Side-chain swaps in a minibinder against the restriction alleviation protein Lar

A binder for this site on the bacterial restriction alleviation protein Lar has to cover nonpolar surface that lies among charged groups. Alanine, proline and leucine residues sit beside lysines, arginines and a glutamate, whose long side chains offer hydrocarbon to pack against but end in charges that are costly to take out of water. The binder is a helical protein of 64 residues that meets this surface mainly with its third helix. All structures here are models, and every effect on binding is predicted from them rather than measured.

Target sequence: MSAPAKKTPWNPSRKAMARVSNPLPAPEQCPYCGGPVQIVNNGEIYGRVYGEWPWAYLCRPCDAYVGMHPFTHIPLGTLADRETREARKSAKAPFEALHRSRLMDRDTAYRLLAERLGIPQAECHFGWFDPDLCARAKQAAESILREYLP

Starting binder sequence: NMTPNEALLERAKARLREMIEEGASQDELDAAMDAFLAEIPDDSSLEERFHIVLELVKIVMNAQ

Predicted starting complex, target first:
Amino acid sequence: MSAPAKKTPWNPSRKAMARVSNPLPAPEQCPYCGGPVQIVNNGEIYGRVYGEWPWAYLCRPCDAYVGMHPFTHIPLGTLADRETREARKSAKAPFEALHRSRLMDRDTAYRLLAERLGIPQAECHFGWFDPDLCARAKQAAESILREYLP
Amino acid sequence: NMTPNEALLERAKARLREMIEEGASQDELDAAMDAFLAEIPDDSSLEERFHIVLELVKIVMNAQ
């Protein structure tokens, strides 16, 4: 006798997979070195396990990784090395302030950012940005904030 | 001398950092941050509110 099979990245939830809009393909090769990408438990990355879906894609030589949408194998963004991860965090902070401070709703904040970056709103995801686009996004978000500050 | 909003900010930062060390989920961190933001007095300036929001978001984002 066996327990029902537990959901894993190799046996994901079909409902969860269907809910992800505009899904990215699973990375098979590292964009930095061209080598293979492994699925790992995030405890290997962080020193202890975090979250209810603790799976990530990892390229060990590059220290490049990205998590997955819960109960799926769909990456949350592109595989990212340390520089890219730090750039994404730095750019996202002023952007989050736009809608969390009640200046505008979240959809409006994304629309304005996408316009300033000259990209489609459907592609305006910080998890997709390389460091150069992150720098532009940070400057754009800060510019929008300055328009609302006295 | 700390203003009430400066005191709120320091308390919120300490609590969010503690939650991060305890392994709180992103949803739990967002809820706690929103609860602290709701404590900001309605008569606070827009600039003061922005400062608090930006500081708390930096802590939550740096936990990733």

Each swap is made in the binder, and each variant is compared with the reference, meaning the best design so far. The starting binder is the first reference.

Ile20→Val shortens a residue of the first helix that only grazes target Arg48 and Tyr50. Predicted affinity is about the same, and the reference stands. Valine keeps a faint contact with Tyr50, so the missing carbon probably contributes little at this edge of the interface.

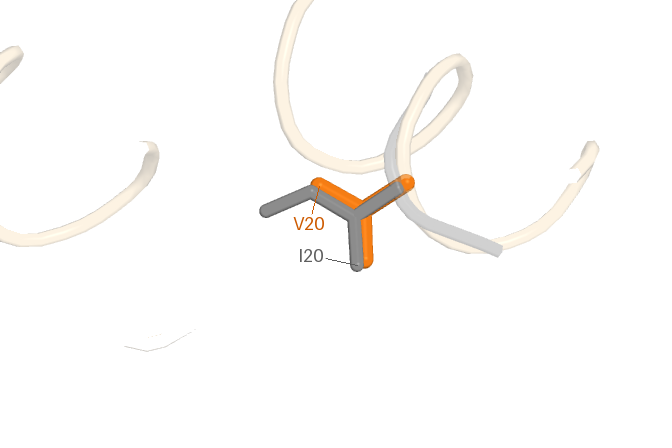
Ile20→Val, with the old side chain in gray and the new one in orange; target residues are blue in the close-ups, but none is near enough to appear here. Throughout, dashed lines are the polar contacts of just the one model drawn; the text goes by what most predictions agree on, which may be fewer bonds.

Lys58→Gln removes a positive charge from a third-helix position with no consistent partner on the target. The predicted effect is neutral, and lysine stays. Glutamine just reaches target Ala93, which suggests that the position is too peripheral for its charge to matter much.

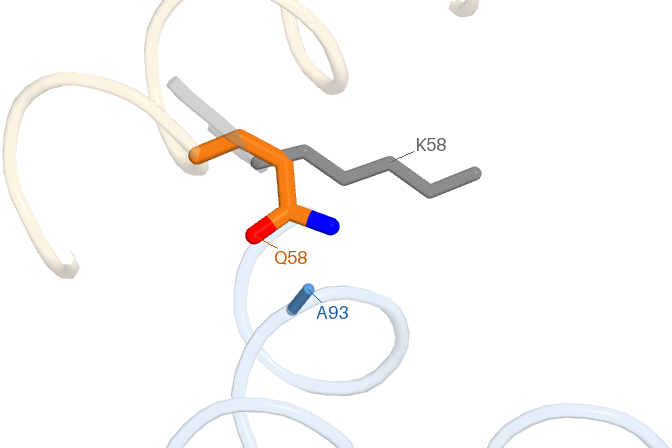
Lys58→Gln, shown with target Ala93.

Phe50→Arg replaces an aromatic ring on the third helix that lies against target Ala97, Ser101, Leu145 and Leu149. The modelled interaction gets weaker, and the swap is dropped. This variant cannot be placed on the target with confidence, so its contacts are unknown. A likely cause is the cost of bringing a positive charge into a largely nonpolar patch.

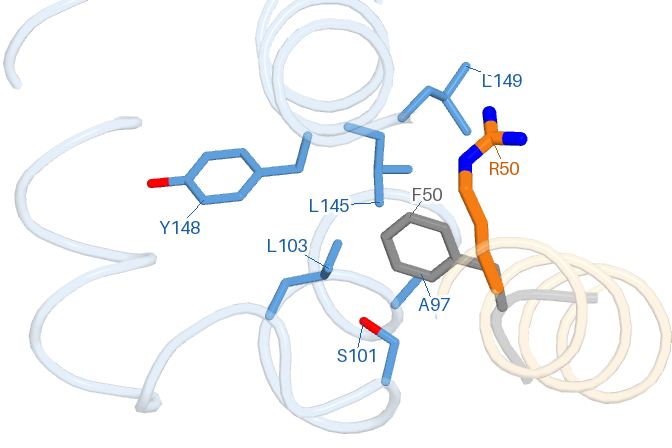
Phe50→Arg, shown with target Ala97, Ser101, Leu103, Leu145, Tyr148 and Leu149.

Leu54→Val, one helical turn further along, alters a residue in light contact with target Ala93 and Ala97. Predicted affinity hardly moves, so leucine is retained. Valine rests against Ala93, while binder Phe50 picks up target Pro94 and lets go of target Leu149. The packing seems to be redistributed without net gain.

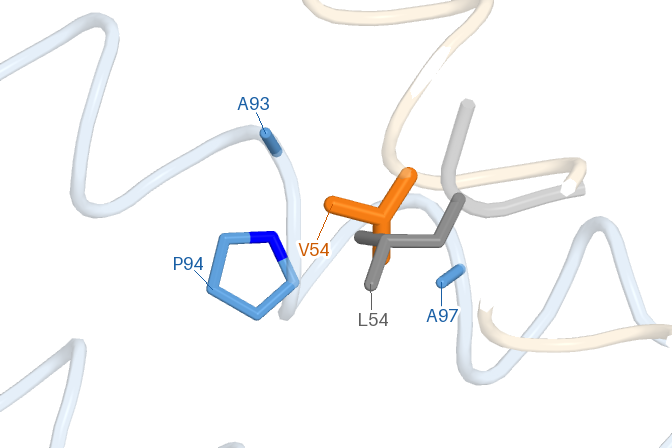
Leu54→Val, shown with target Ala93, Pro94 and Ala97.

Met61→Glu puts an acid near the end of the third helix, where methionine leans on target Lys92. The modelled interaction is about as strong as before, and the swap is not kept. Glutamate preserves the packing and adds a salt bridge to Lys92. Such a pair may repay little more than the cost of partly dehydrating its charges.

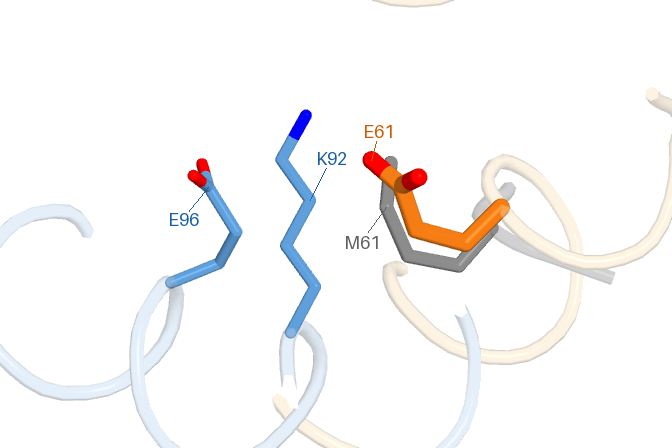
Met61→Glu, shown with target Lys92 and Glu96.

Phe50→Gln exchanges the ring that covers target Ala97, Ser101, Leu145 and Leu149 for an uncharged polar side chain. The predicted effect is negligible, leaving the reference as it is. Glutamine keeps only the contact with Leu149. That so much packing can be given up suggests that phenylalanine gains little from its fit to this patch.

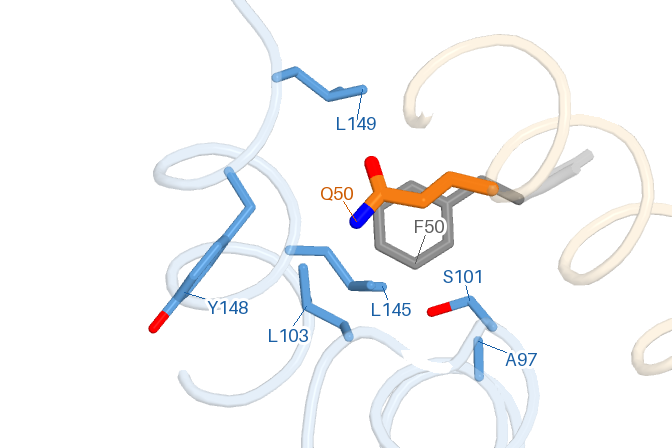
Phe50→Gln, shown with target Ala97, Ser101, Leu103, Leu145, Tyr148 and Leu149.

Asn1→Gln lengthens the binder's first residue, which has no lasting contact with the target. There is no appreciable change in predicted affinity, and asparagine remains. Glutamine finds no partner either, as might be expected of a conservative swap away from the interface.

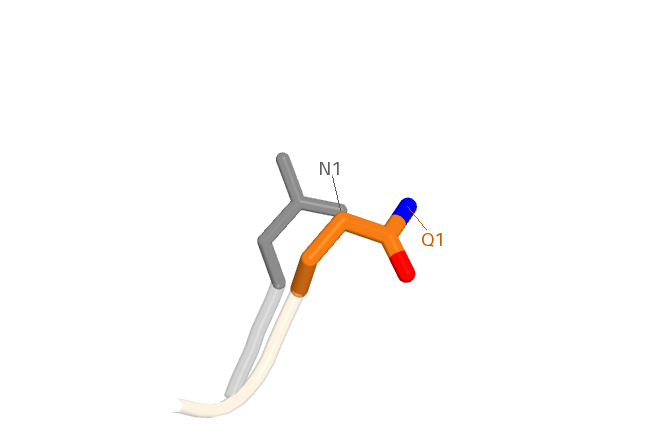
Asn1→Gln, with the old binder superimposed on the new pose and no target residue near enough to draw.

Arg49→Leu changes a third-helix residue that touches target Ser101 and holds its positive charge near target Arg102. The modelled interaction stays much the same, so arginine is kept. Leucine still touches Ser101, and new contacts join binder Leu46 to target Tyr148 and binder Leu54 to target Pro94. Any repulsion between the arginines is probably mild, perhaps because water screens it.

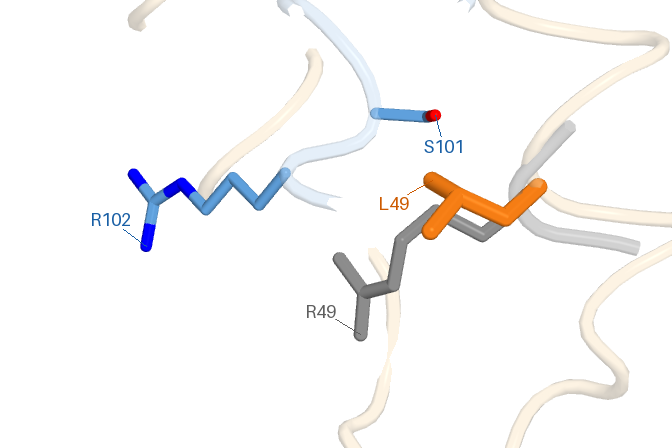
Arg49→Leu, shown with target Ser101 and Arg102.

Gln64→Trp places a large ring at the binder's C terminus, where the glutamine's backbone forms a hydrogen bond with target Lys89. Predicted affinity is essentially unchanged, and the swap is set aside. Tryptophan loses that bond and lies against target Tyr46 and Tyr50, possibly trading one modest interaction for another.

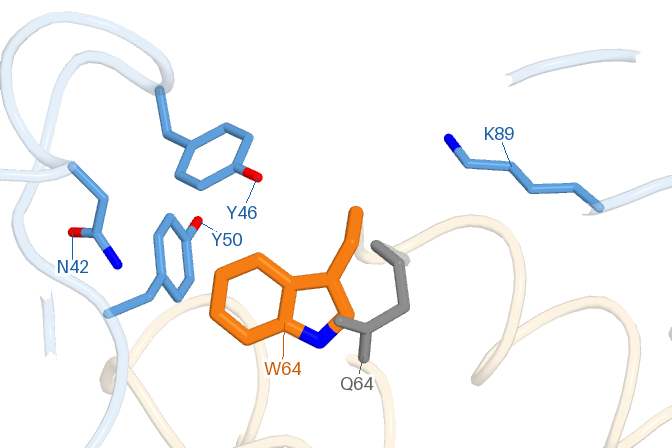
Gln64→Trp, shown with target Asn42, Tyr46, Tyr50 and Lys89.

Gln64→Gly removes the side chain from the same residue, whose backbone bonds to target Lys89. The predicted effect is neutral, and glutamine stays. Glycine makes no persistent contact with the target, which implies that the terminal residue supplies little of the modelled binding.

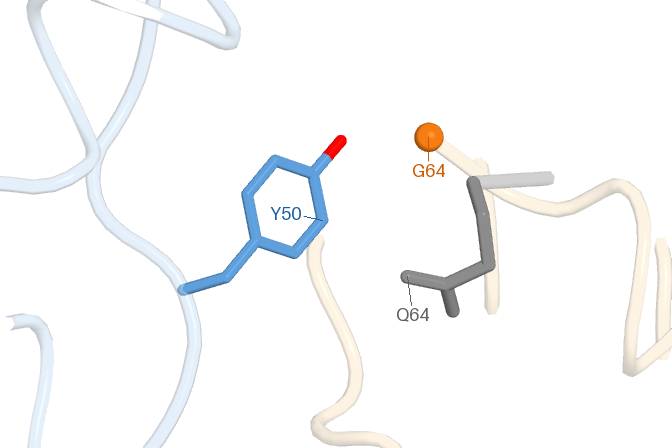
Gln64→Gly, shown with target Tyr50 and with the old binder superimposed on the new pose.

Glu21→Trp alters a first-helix residue whose backbone is hydrogen-bonded to target Arg48. The modelled interaction gets neither clearly stronger nor clearly weaker, and the reference holds. Tryptophan merely brushes Arg48, without the hydrogen bond, so this outlying contact appears dispensable.

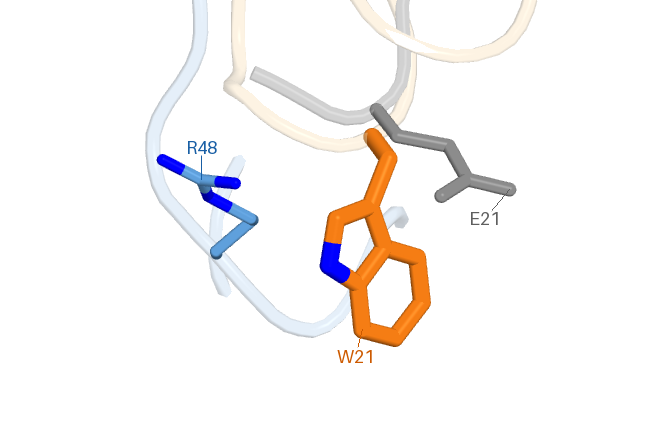
Glu21→Trp, shown with target Arg48.

Gln64→Met gives a flexible nonpolar side chain to the terminal residue that bonds to target Lys89. Predicted affinity remains about level, and the swap is not carried forward. The backbone bond survives, and binder Arg49 gains a hydrogen bond to the backbone of target Ser101. With tryptophan, glycine and methionine all tolerated, side-chain identity seems unimportant here.

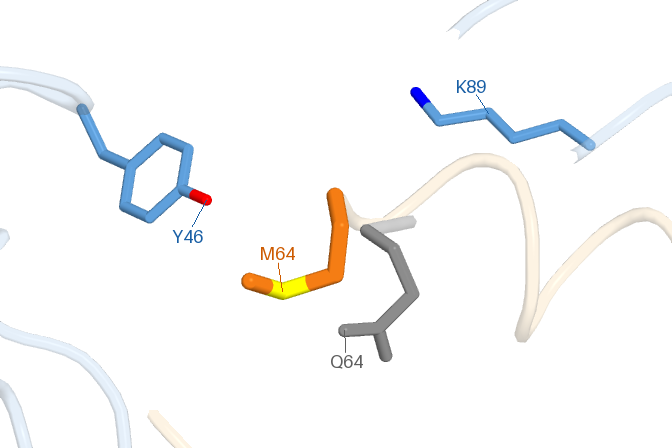
Gln64→Met, shown with target Tyr46 and Lys89.

Asp30→Phe replaces a second-helix acid that forms a salt bridge with target Arg100. Predicted affinity increases, and this variant becomes the reference. The ring packs against Arg100, whose flat guanidinium group and hydrocarbon stem both suit an aromatic neighbour. Binder Asp34 also pairs with Arg100 in the starting design, so added packing may be worth more than another acid.

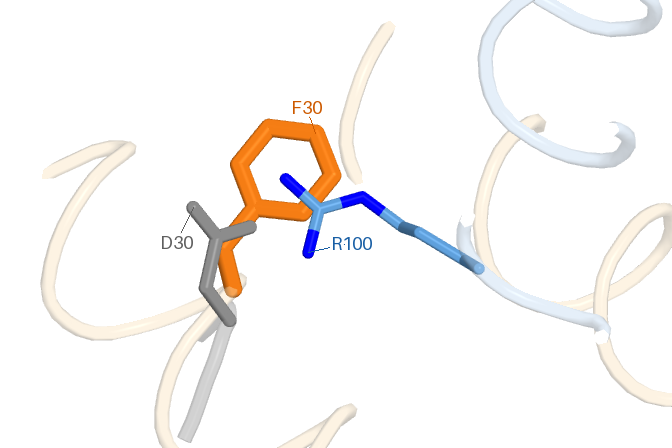
Asp30→Phe, shown with target Arg100.

Phe50→Ile, made with Phe30 in place, substitutes a branched aliphatic side chain for a ring that now touches target Ala97, Ser101 and Leu145. The modelled interaction gets much stronger, and Ile50 joins the reference. Isoleucine settles against target Leu103, Leu145 and Leu149, although binder Leu46 loses its contact with Leu149. Both side chains are nonpolar, so shape is the likely explanation: isoleucine appears to fit among the leucines better than a flat ring, while offering a hydrophobic surface that glutamine cannot match.

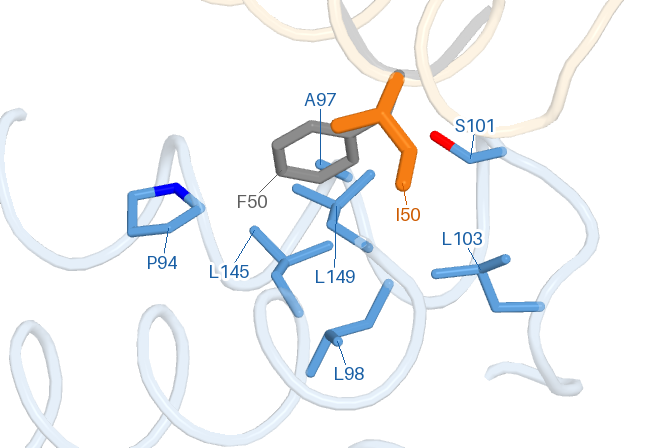
Phe50→Ile, shown with target Pro94, Ala97, Leu98, Ser101, Leu103, Leu145 and Leu149.

Met61→Arg introduces a positive charge where methionine lies along target Lys92. The predicted effect is strongly negative, and the variant is discarded. Arginine rests against target Lys89 instead, and binder Ile50 loses touch with target Leu103. Repulsion from the neighbouring lysines is a plausible cause, consistent with glutamate being tolerated here in the starting design.

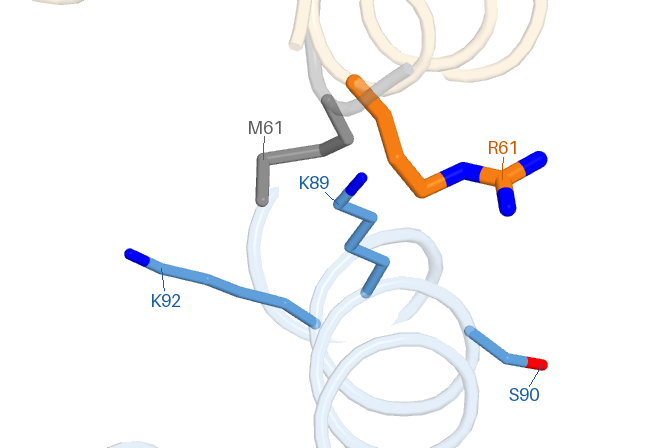
Met61→Arg, shown with target Lys89, Ser90 and Lys92.

Ile50→Lys puts a long, charged side chain in place of the one that contacts target Leu103, Leu145 and Leu149. Predicted affinity decreases sharply, so isoleucine stays. The binder adopts a different pose, in which lysine only skims Leu103. As with arginine at this position, the leucine patch probably has no way to compensate for a buried charge.

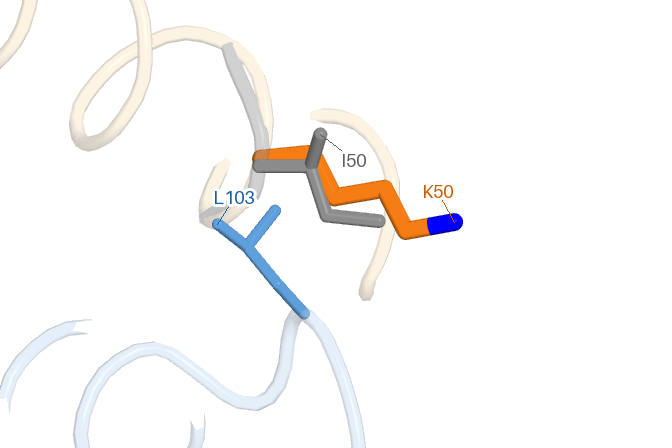
Ile50→Lys, shown with target Leu103 and with the old binder superimposed on the new pose.

Met61→Gln exchanges the methionine lying on target Lys92 for a neutral amide of similar length. The predicted effect is positive, and Gln61 is carried forward with Phe30 and Ile50. Glutamine packs against target Lys89 and hydrogen-bonds to its backbone, while the glutamine's own backbone also bonds to that lysine. Elsewhere, binder Leu54 gains packing with target Ala93, and binder Arg49 and Ile50 lose theirs with target Arg102 and Leu103, respectively. The hydrogen bonds probably secure this end of the helix without adding positive charge.

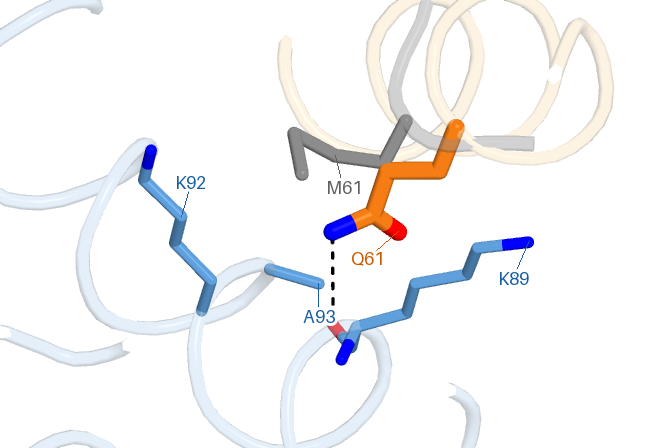
Met61→Gln, shown with target Lys89, Lys92 and Ala93.

Val57→Ala trims a third-helix residue that sits against target Ala93 and Glu96. The modelled interaction gets much weaker, and valine is retained. Alanine reaches only Ala93, and the surrounding contacts shift. Binder Leu37 leaves target Arg100, binder Leu54 moves from target Ala93 to Pro94, and the backbone of binder Gln61 loses its bond to target Lys89. New packing of binder Phe30 on target Glu96 and of Gln61 on target Lys92 evidently does not compensate. Valine's bulk seems to set how the helix is seated.

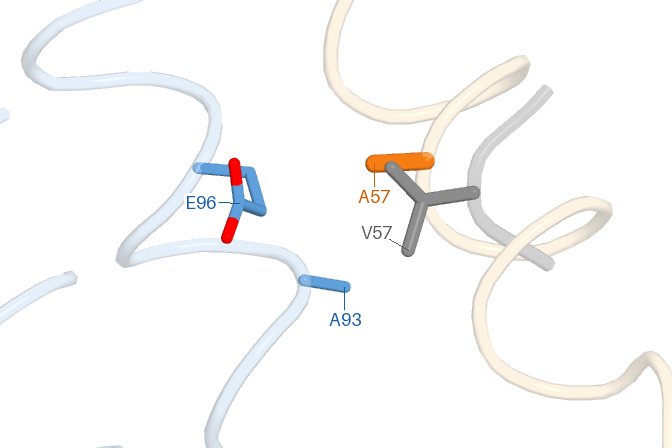
Val57→Ala, shown with target Ala93 and Glu96.

Val53→Ala shortens the residue one turn earlier, which contacts target Ala97, Arg100 and Ser101. A large decrease in predicted affinity follows, and the reference is unchanged. Alanine keeps Ala97 and Ser101 but no longer reaches Arg100, while binder Gln61 gives up its hydrogen bonds with target Lys89 and gains packing on target Lys92. The smaller side chain probably leaves a central gap whose effect spreads along the helix.

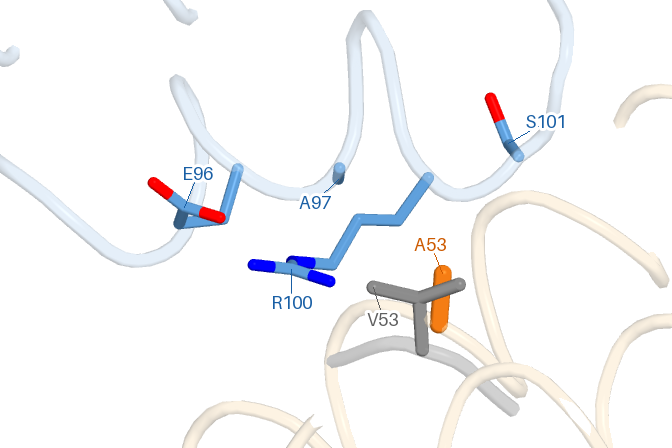
Val53→Ala, shown with target Glu96, Ala97, Arg100 and Ser101.

The best design overall is Asp30→Phe/Phe50→Ile/Met61→Gln, whose modelled interaction is much stronger than that of the starting binder and whose interface is predicted with confidence.

Final binder sequence: NMTPNEALLERAKARLREMIEEGASQDELFAAMDAFLAEIPDDSSLEERIHIVLELVKIVQNAQ

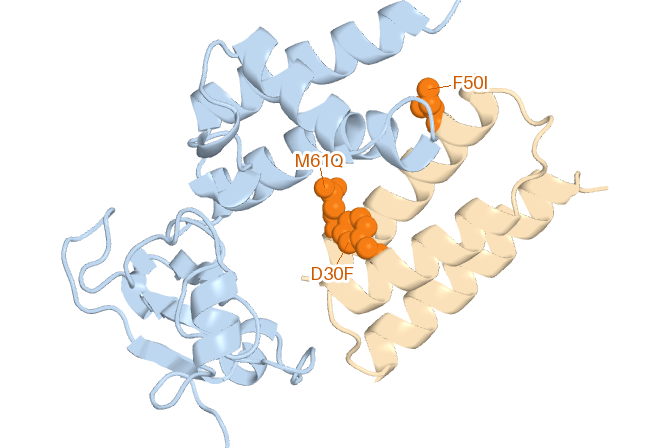
The final complex, with the target in pale blue, the binder in pale orange and the side chains that differ from the start as orange spheres.

The predictions favor a binder whose third helix lays a closely fitted aliphatic ridge along the target. Binder position 50 does best with isoleucine, against target Leu145 and Leu149. Binder positions 53 and 57 call for the branched bulk of valine, the first covering target Ala97, Arg100 and Ser101 and the second target Ala93 and Glu96. At binder position 61, the preferred side chain is a neutral amide that can hydrogen-bond to the backbone of target Lys89. On the second helix, an aromatic ring at position 30 is favored over an acid, and it surrounds target Arg100 together with binder Met33, Asp34 and Leu37, whose individual contributions are untested.

The changes to avoid, according to the models, are a positive charge at binder position 50 or 61 and a reduction of either central valine to alanine. Binder positions 1, 20, 21, 49, 54, 58 and 64 tolerate the swaps tried in the starting design but gain nothing from them. Despite the target's many basic residues, predicted affinity here responds more to well-shaped packing and well-placed neutral hydrogen bonds than to an extra salt bridge.